# Tuning a nanobody against Arabidopsis PSB27-H1

The target is the chloroplastic photosystem II repair protein PSB27-H1 of Arabidopsis thaliana: AEDEEYIKDTSAVISKVRSTLSMQKTDPNVADAVAELREASNSWVAKYRKEKALLGKASFRDIYSALNAVSGHYVSFGPTAPIPAKRKARILEEMETAEKALTRGR

The starting binder is a nanobody (VHH): EVQLVESGGGLVQPGRSLTLSCAASGFTVGDYFMGWYRQAPGKQRELVAAIDGEETYYADSVKGRFTISRDNAKNSIYLQMNSLRPEDTALYYCALKGVLGLEDVDSNGIYWGQGTQVTVSS

Structure prediction before any mutation:
């Protein structure tokens, strides 16, 4: 029920981050993908930040942190500016950690 | 409640230095993407420098002259402006950028400070 929906929605956001950050900088669809990711991120936060049971979960904290890092980059530099390699690696590592926590119910 | 309070602006001669400060409350400055923007008369607000964690970014027009920094103990970010030029004259704003779910942000997701005026005049 709630846990299944949380896992599904969070996995979808993780997938969207990965697909968006994997796009080549010359891809004409980058700006649209970034806009879609922003919408998905805002929807995820709006849906789950009020859930007391989630505030203590590592998956929630790690995803929120990673989404803010992505959001801050695109707000700062625009949707076509690639995230620098070191920052991108850190974000993807956070996503991997979050995904492991998520599948363990944490 | 989130607040950003800038200080340190003023009138200076070309070639001189100023340090701008942005004191933050309601959040921890080290956890989020922050920056300094400026707006000269008749121009759009433009990014000057940004900081996230240990990473810093600068506009080409200020590289080598301006340095952004963070002091976690004072929950503040700074902009050290050296070798100031008349074209650096602007209202300088501290910004908290892209925090998801934050209220009172503009349509682009930026929470702005009130701004501090820097005027560089011979």
């Amino acid at each position: 029920a709630e846990d299944e929906e949380y896992i599904k929605d969070t996995s979808a956001v993780i997938s969207k981050v990965r697909s968006t950050l994997s796009m080549q900088k010359t891809d004409p669809n980058v700006a649209d993908a970034v806009a879609e990711l922003r919408e998905a991120s805002n929807s995820w936060v709006a849906k789950y930040r009020k859930e007391k049971a989630l505030l203590g979960k590592a998956s929630f904290r790690d995803i929120y942190s990673a989404l803010n890092a992505v959001s801050g980059h695109y707000v700062s530099f625009g949707p076509t500016a690639p995230i620098p390699a070191k920052r991108k690696a850190r974000i993807l590592e956070e996503m991997e950690t979050a995904e492991k926590a998520l599948t363990r119910g944490r | 409640e989130v607040q950003l309070v800038e200080s340190g602006g003023g009138l200076v001669q070309p070639g001189r230095s100023l340090t701008l400060s942005c004191a933050a409350s309601g959040f921890t400055v080290g956890d989020y993407f922050m920056g300094w923007y400026r707006q000269a008369p008749g121009k759009q607000r433009e990014l000057v420098a940004a900081i996230d964690g240990e990473e810093t970014y600068y506009a080409d027009s200020v590289k080598g002259r301006f340095t952004i920094s963070r002091d976690n103990a004072k929950n503040s970010i700074y902009l050290q402006m050296n070798s100031l030029r008349p074209e650096d004259t602007a209202l300088y704003y501290c910004a908290l950028k892209g925090v998801l779910g934050l209220e009172d942000v503009d349509s682009n997701g930026i929470y702005w400070g009130q701004g501090t005026q820097v005027t560089v005049s011979s």

The site is helical, and residues are numbered sequentially along each chain, without an antibody scheme. Binder Phe33 in CDR1 lies against target Gly72, His73, Ser76, Phe77 and Arg87. CDR2 also meets target Phe77 and Arg87, while CDR3 spans a surface that includes target Arg38, Val45, Arg49, Ser71 and Val75.

All structures and outcomes here are computed, with no affinity measurements behind them. Each trial makes one mutation in the incumbent, the best design so far.

## Trial 1: tryptophan in place of Gly101

Problem. Gly101 in CDR3 hydrogen-bonds through its backbone to target Arg49. How does tryptophan fare here?

Solution. The calculation strongly disfavors it, and glycine stays. No reliable pose emerges, so one can only infer that the loop needs glycine's small size or backbone freedom.

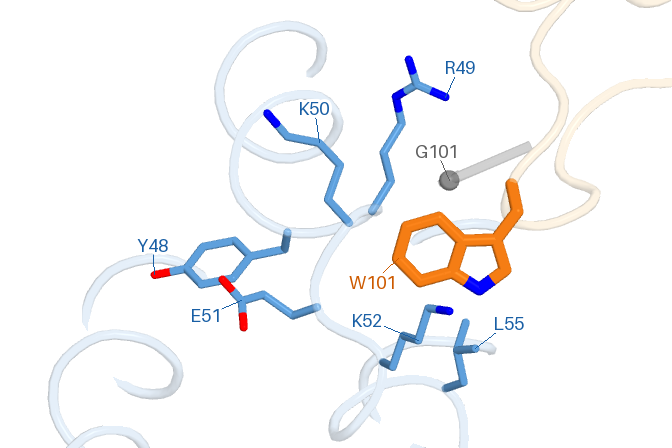
Tryptophan (orange) in place of Gly101 (gray, from the old binder laid onto the new pose), with target residues including Tyr48, Arg49 and Lys50 in blue. Here and below, any dashes link polar atoms that lie close in one sampled model; the text follows the consensus of the predictions, so the two can differ.

## Trial 2: histidine in place of Lys97

Problem. Lys97 in CDR3 rests against target Ser76 and hydrogen-bonds to it. What does histidine do?

Solution. It is strongly disfavored, so lysine remains. The binder cannot be placed with confidence, perhaps because a rigid ring fits poorly where a flexible chain lay.

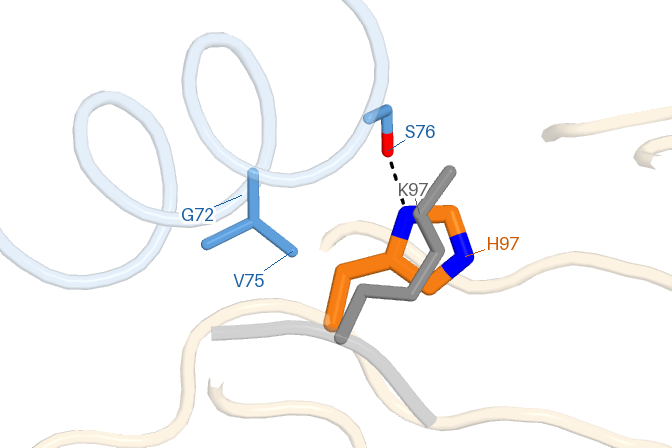
Histidine in place of Lys97, with target Gly72, Val75 and Ser76.

## Trial 3: arginine in place of Gly53

Problem. Gly53 in CDR2 makes no lasting contact with the target. What follows from putting arginine there?

Solution. The mutation is favored by the calculation and joins the incumbent. Arg53 forms a salt bridge with target Glu94, hydrogen-bonds to Ser65 and lies against Arg90. These gains probably outweigh the repulsion between the neighboring arginines.

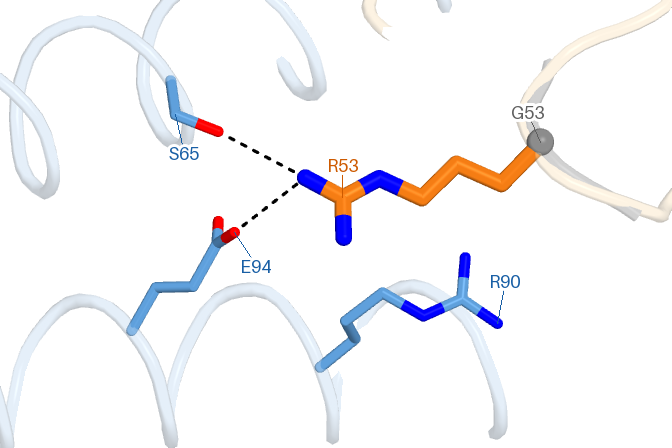
Arginine in place of Gly53, with target Ser65, Arg90 and Glu94.

## Trial 4: leucine in place of Gly101

Problem. Binder Gly101 still offers its backbone to target Arg49. How does leucine, smaller than tryptophan, compare with it?

Solution. Leucine is heavily disfavored, and glycine is kept. Again there is no trustworthy pose, which suggests that even moderate bulk disturbs this part of the loop.

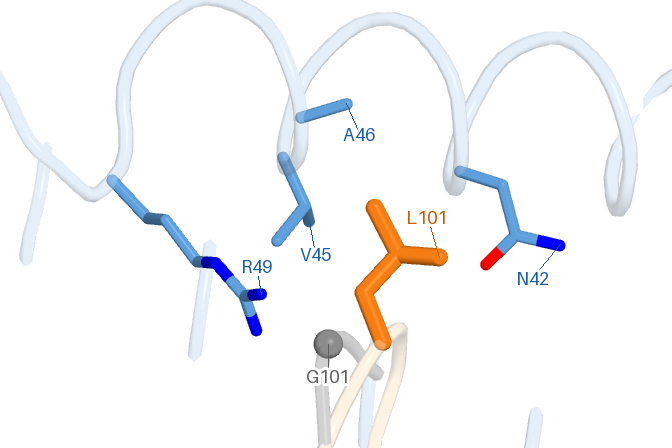
Leucine in place of Gly101, with target Asn42, Val45, Ala46 and Arg49.

## Trial 5: proline in place of Val99

Problem. Val99 in CDR3 only grazes target Tyr64 and Asn68. What is the effect of proline?

Solution. The calculation disfavors it, leaving valine in place. Pro99 brushes target Asn68, and binder Tyr32 gains contact with target Tyr64. However, binder Asp52 loses its salt bridge to target Arg87, and binder Arg53 its hydrogen bond to target Ser65. Proline's constrained backbone may shift how the whole binder sits.

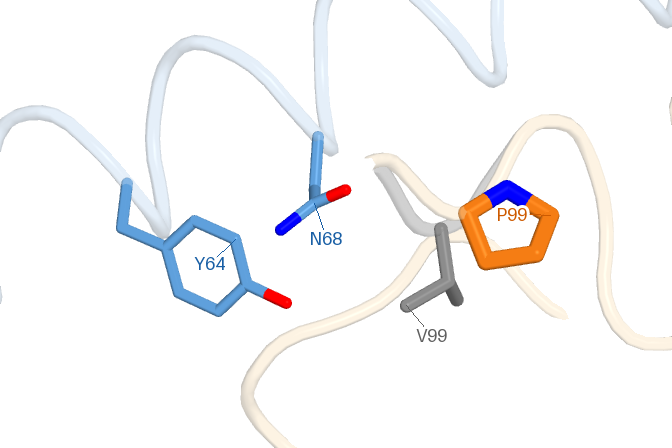
Proline in place of Val99, with target Tyr64 and Asn68.

## Trial 6: histidine in place of Lys97, with Arg53 present

Problem. Binder Lys97 still touches and hydrogen-bonds to target Ser76. How does histidine fare now that the incumbent carries Arg53?

Solution. It is disfavored, and the incumbent stands. His97 keeps the hydrogen bond, but binder Phe33 loses contact with target His73 and Arg87, and binder Arg53 lets go of target Ser65. Accommodating the ring seems to cost contacts elsewhere.

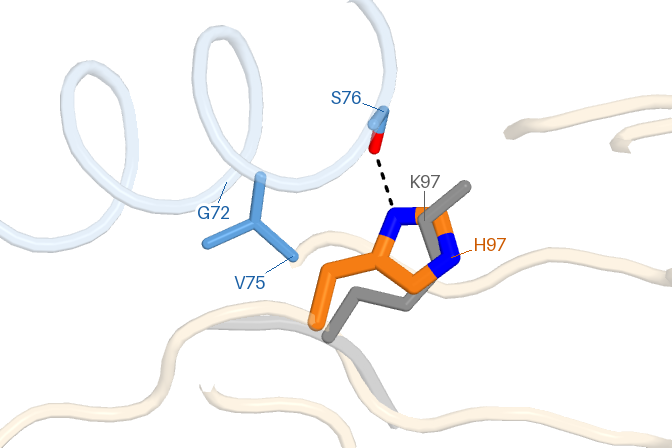
Histidine in place of Lys97, with target Gly72, Val75 and Ser76.

## Trial 7: glutamine in place of Leu102

Problem. Leu102 in CDR3 makes only glancing contact with target Arg49. What happens with polar glutamine?

Solution. Glutamine is disfavored by the calculation and is dropped. It touches Arg49 just as lightly, while binder Leu100 loses its backbone hydrogen bonds to target Tyr64 and Asn68. Leu102 may therefore help to shape the loop.

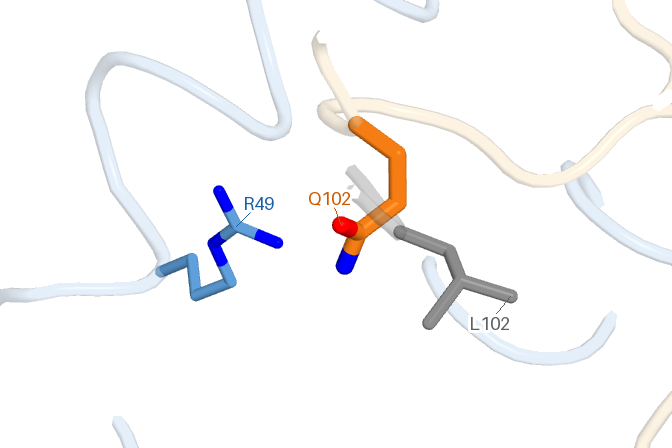
Glutamine in place of Leu102, with target Arg49.

## Trial 8: threonine in place of Leu100

Problem. Leu100 in CDR3 nestles among target Ser41, Val45, Leu67 and Ser71, its backbone hydrogen-bonded to Tyr64 and Asn68. How does threonine compare?

Solution. The calculation disfavors it by a wide margin, and leucine stays. No dependable pose results. Threonine is probably too short and polar to fill this partly hydrophobic patch.

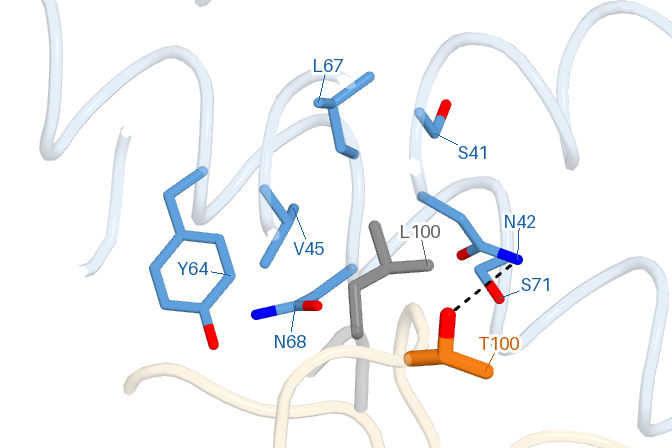
Threonine in place of Leu100, with target residues including Ser41, Val45, Leu67 and Ser71.

## Trial 9: glutamate in place of Ile110

Problem. Ile110 in CDR3 leans on target Val75. What does a charged glutamate do there?

Solution. The calculation is about neutral, so the incumbent keeps isoleucine. Glu110 still lies against Val75. Binder Lys97 loses its hydrogen bond to target Ser76, while binder Tyr37 gains one to that serine and binder Tyr32 to target Tyr64. The changes may roughly cancel.

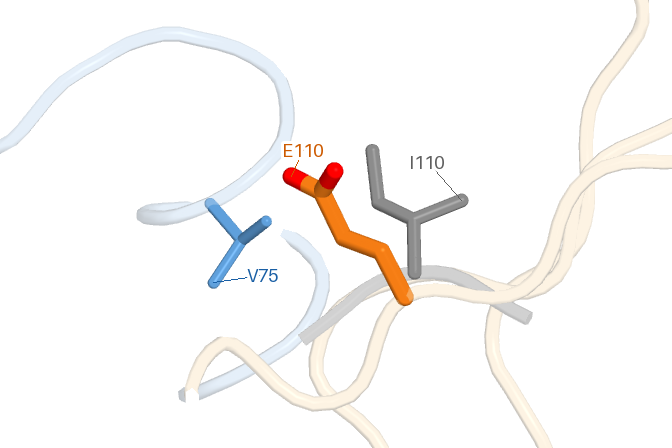
Glutamate in place of Ile110, with target Val75.

## Trial 10: glutamate in place of Asp52

Problem. Asp52 in CDR2 forms a salt bridge with target Arg87. What comes of the same charge on a longer side chain?

Solution. Glutamate is strongly favored, giving a new incumbent. Glu52 rests against target Arg87 and makes salt bridges with Arg87 and Arg90. Binder Leu47 also gains contact with target Phe77, and binder Glu55 with target Arg87. The extra methylene probably lets the carboxylate reach further into this basic patch.

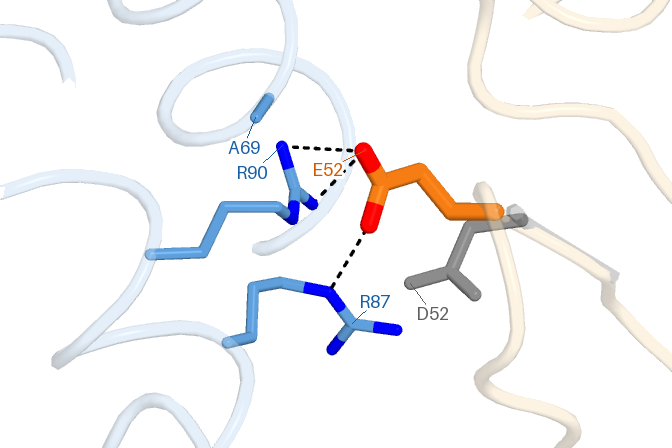
Glutamate in place of Asp52, with target Ala69, Arg87 and Arg90.

## Trial 11: phenylalanine in place of Gly98

Problem. The backbone of Gly98 in CDR3 hydrogen-bonds to target Ser71. How does phenylalanine fare?

Solution. It is sharply disfavored, and glycine is retained. The prediction settles on no clear pose, plausibly because the loop runs too close to the helix to admit a ring.

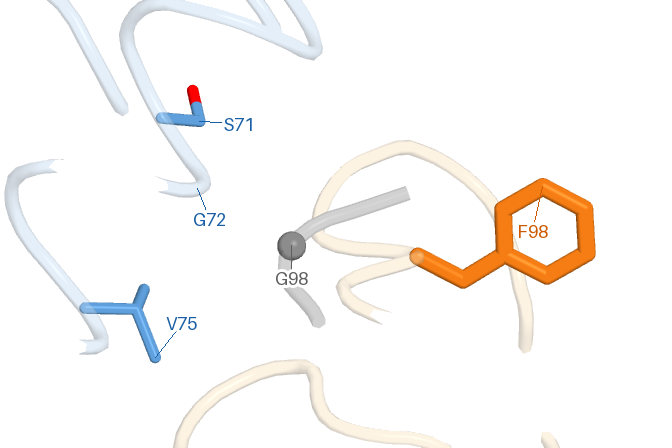
Phenylalanine in place of Gly98, with target Ser71, Gly72 and Val75.

## Trial 12: histidine in place of Glu52

Problem. Binder Glu52 pairs its charge with target Arg87 and Arg90. What does histidine change?

Solution. The calculation disfavors the mutation, so glutamate remains. His52 lies against target Ala69 and makes no salt bridge. Binder Glu55 now pairs with target Arg87, but that apparently cannot replace an acid at position 52.

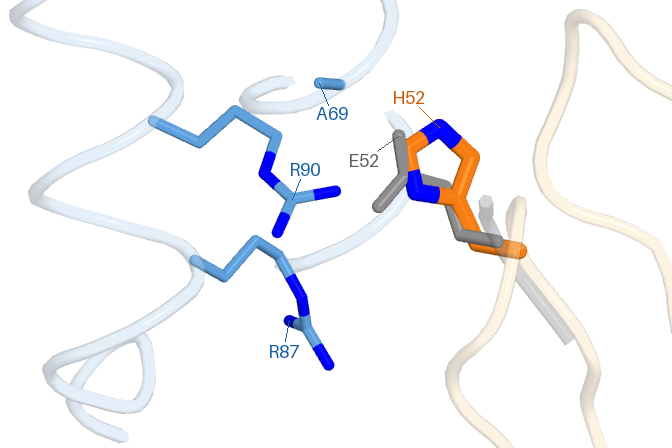
Histidine in place of Glu52, with target Ala69, Arg87 and Arg90.

## Trial 13: asparagine in place of Lys97

Problem. Binder Lys97 hydrogen-bonds to target Ser76. How does the shorter, neutral asparagine compare?

Solution. It is slightly favored and is carried forward. Asn97 keeps the hydrogen bond and adds contact with target Val75, while binder Leu100 settles against target Asn68. A compact amide may fit here more easily than lysine's long chain or histidine's ring.

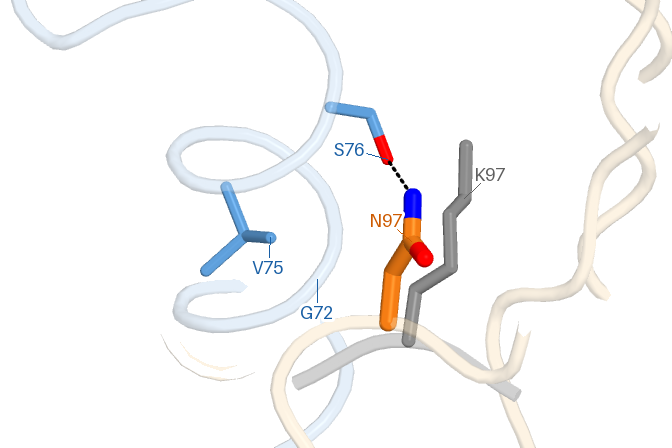
Asparagine in place of Lys97, with target Gly72, Val75 and Ser76.

## Trial 14: tyrosine in place of Leu102

Problem. Binder Leu102 still just skims target Arg49. What is the result with tyrosine?

Solution. Tyrosine is disfavored by the calculation, and leucine stays. Tyr102 lies against Arg49 and hydrogen-bonds to it, but binder Gly101 loses its backbone bond to that arginine. As with glutamine, replacing Leu102 appears to unsettle the neighboring backbone.

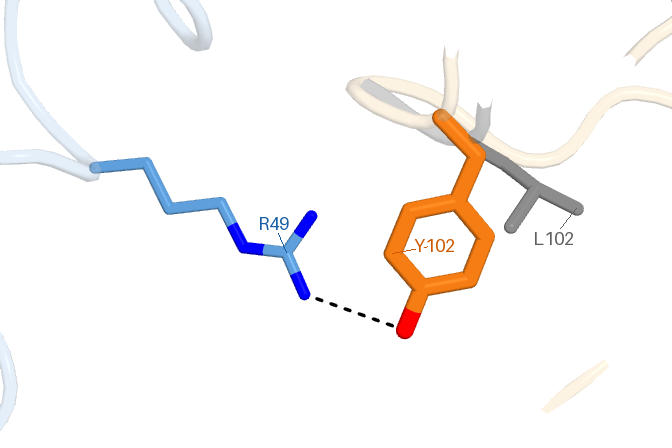
Tyrosine in place of Leu102, with target Arg49.

## The final design: Glu52, Arg53 and Asn97

The best design overall, strongly favored by the calculation over the start, is: EVQLVESGGGLVQPGRSLTLSCAASGFTVGDYFMGWYRQAPGKQRELVAAIEREETYYADSVKGRFTISRDNAKNSIYLQMNSLRPEDTALYYCALNGVLGLEDVDSNGIYWGQGTQVTVSS

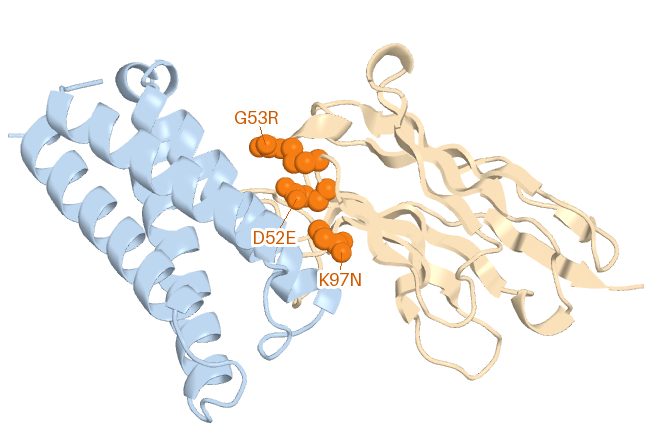
The final complex, with the target pale blue, the binder pale orange and the mutated side chains Glu52, Arg53 and Asn97 as orange spheres.

## What this target wants

In CDR2, the predictions favor complementary charges with enough reach: glutamate at binder position 52 for target Arg87 and Arg90, and arginine at 53 for target Glu94 and Ser65. Binder Phe33, Leu47 and Tyr57 cover target Phe77 in the model, though no trial tests them.

In CDR3, they favor a hydrophobic leucine at 100, with glycines at 98 and 101 whose backbones bond to target Ser71 and Arg49. Position 97 slightly prefers a compact polar partner for target Ser76, leucine is the best residue tried at 102, and 110 accepts isoleucine or glutamate.

The predictions argue against bulk at either glycine, threonine at 100, proline at 99 and histidine at 52 or 97. They also warn against gaining a side-chain contact at the cost of CDR3's backbone hydrogen bonds.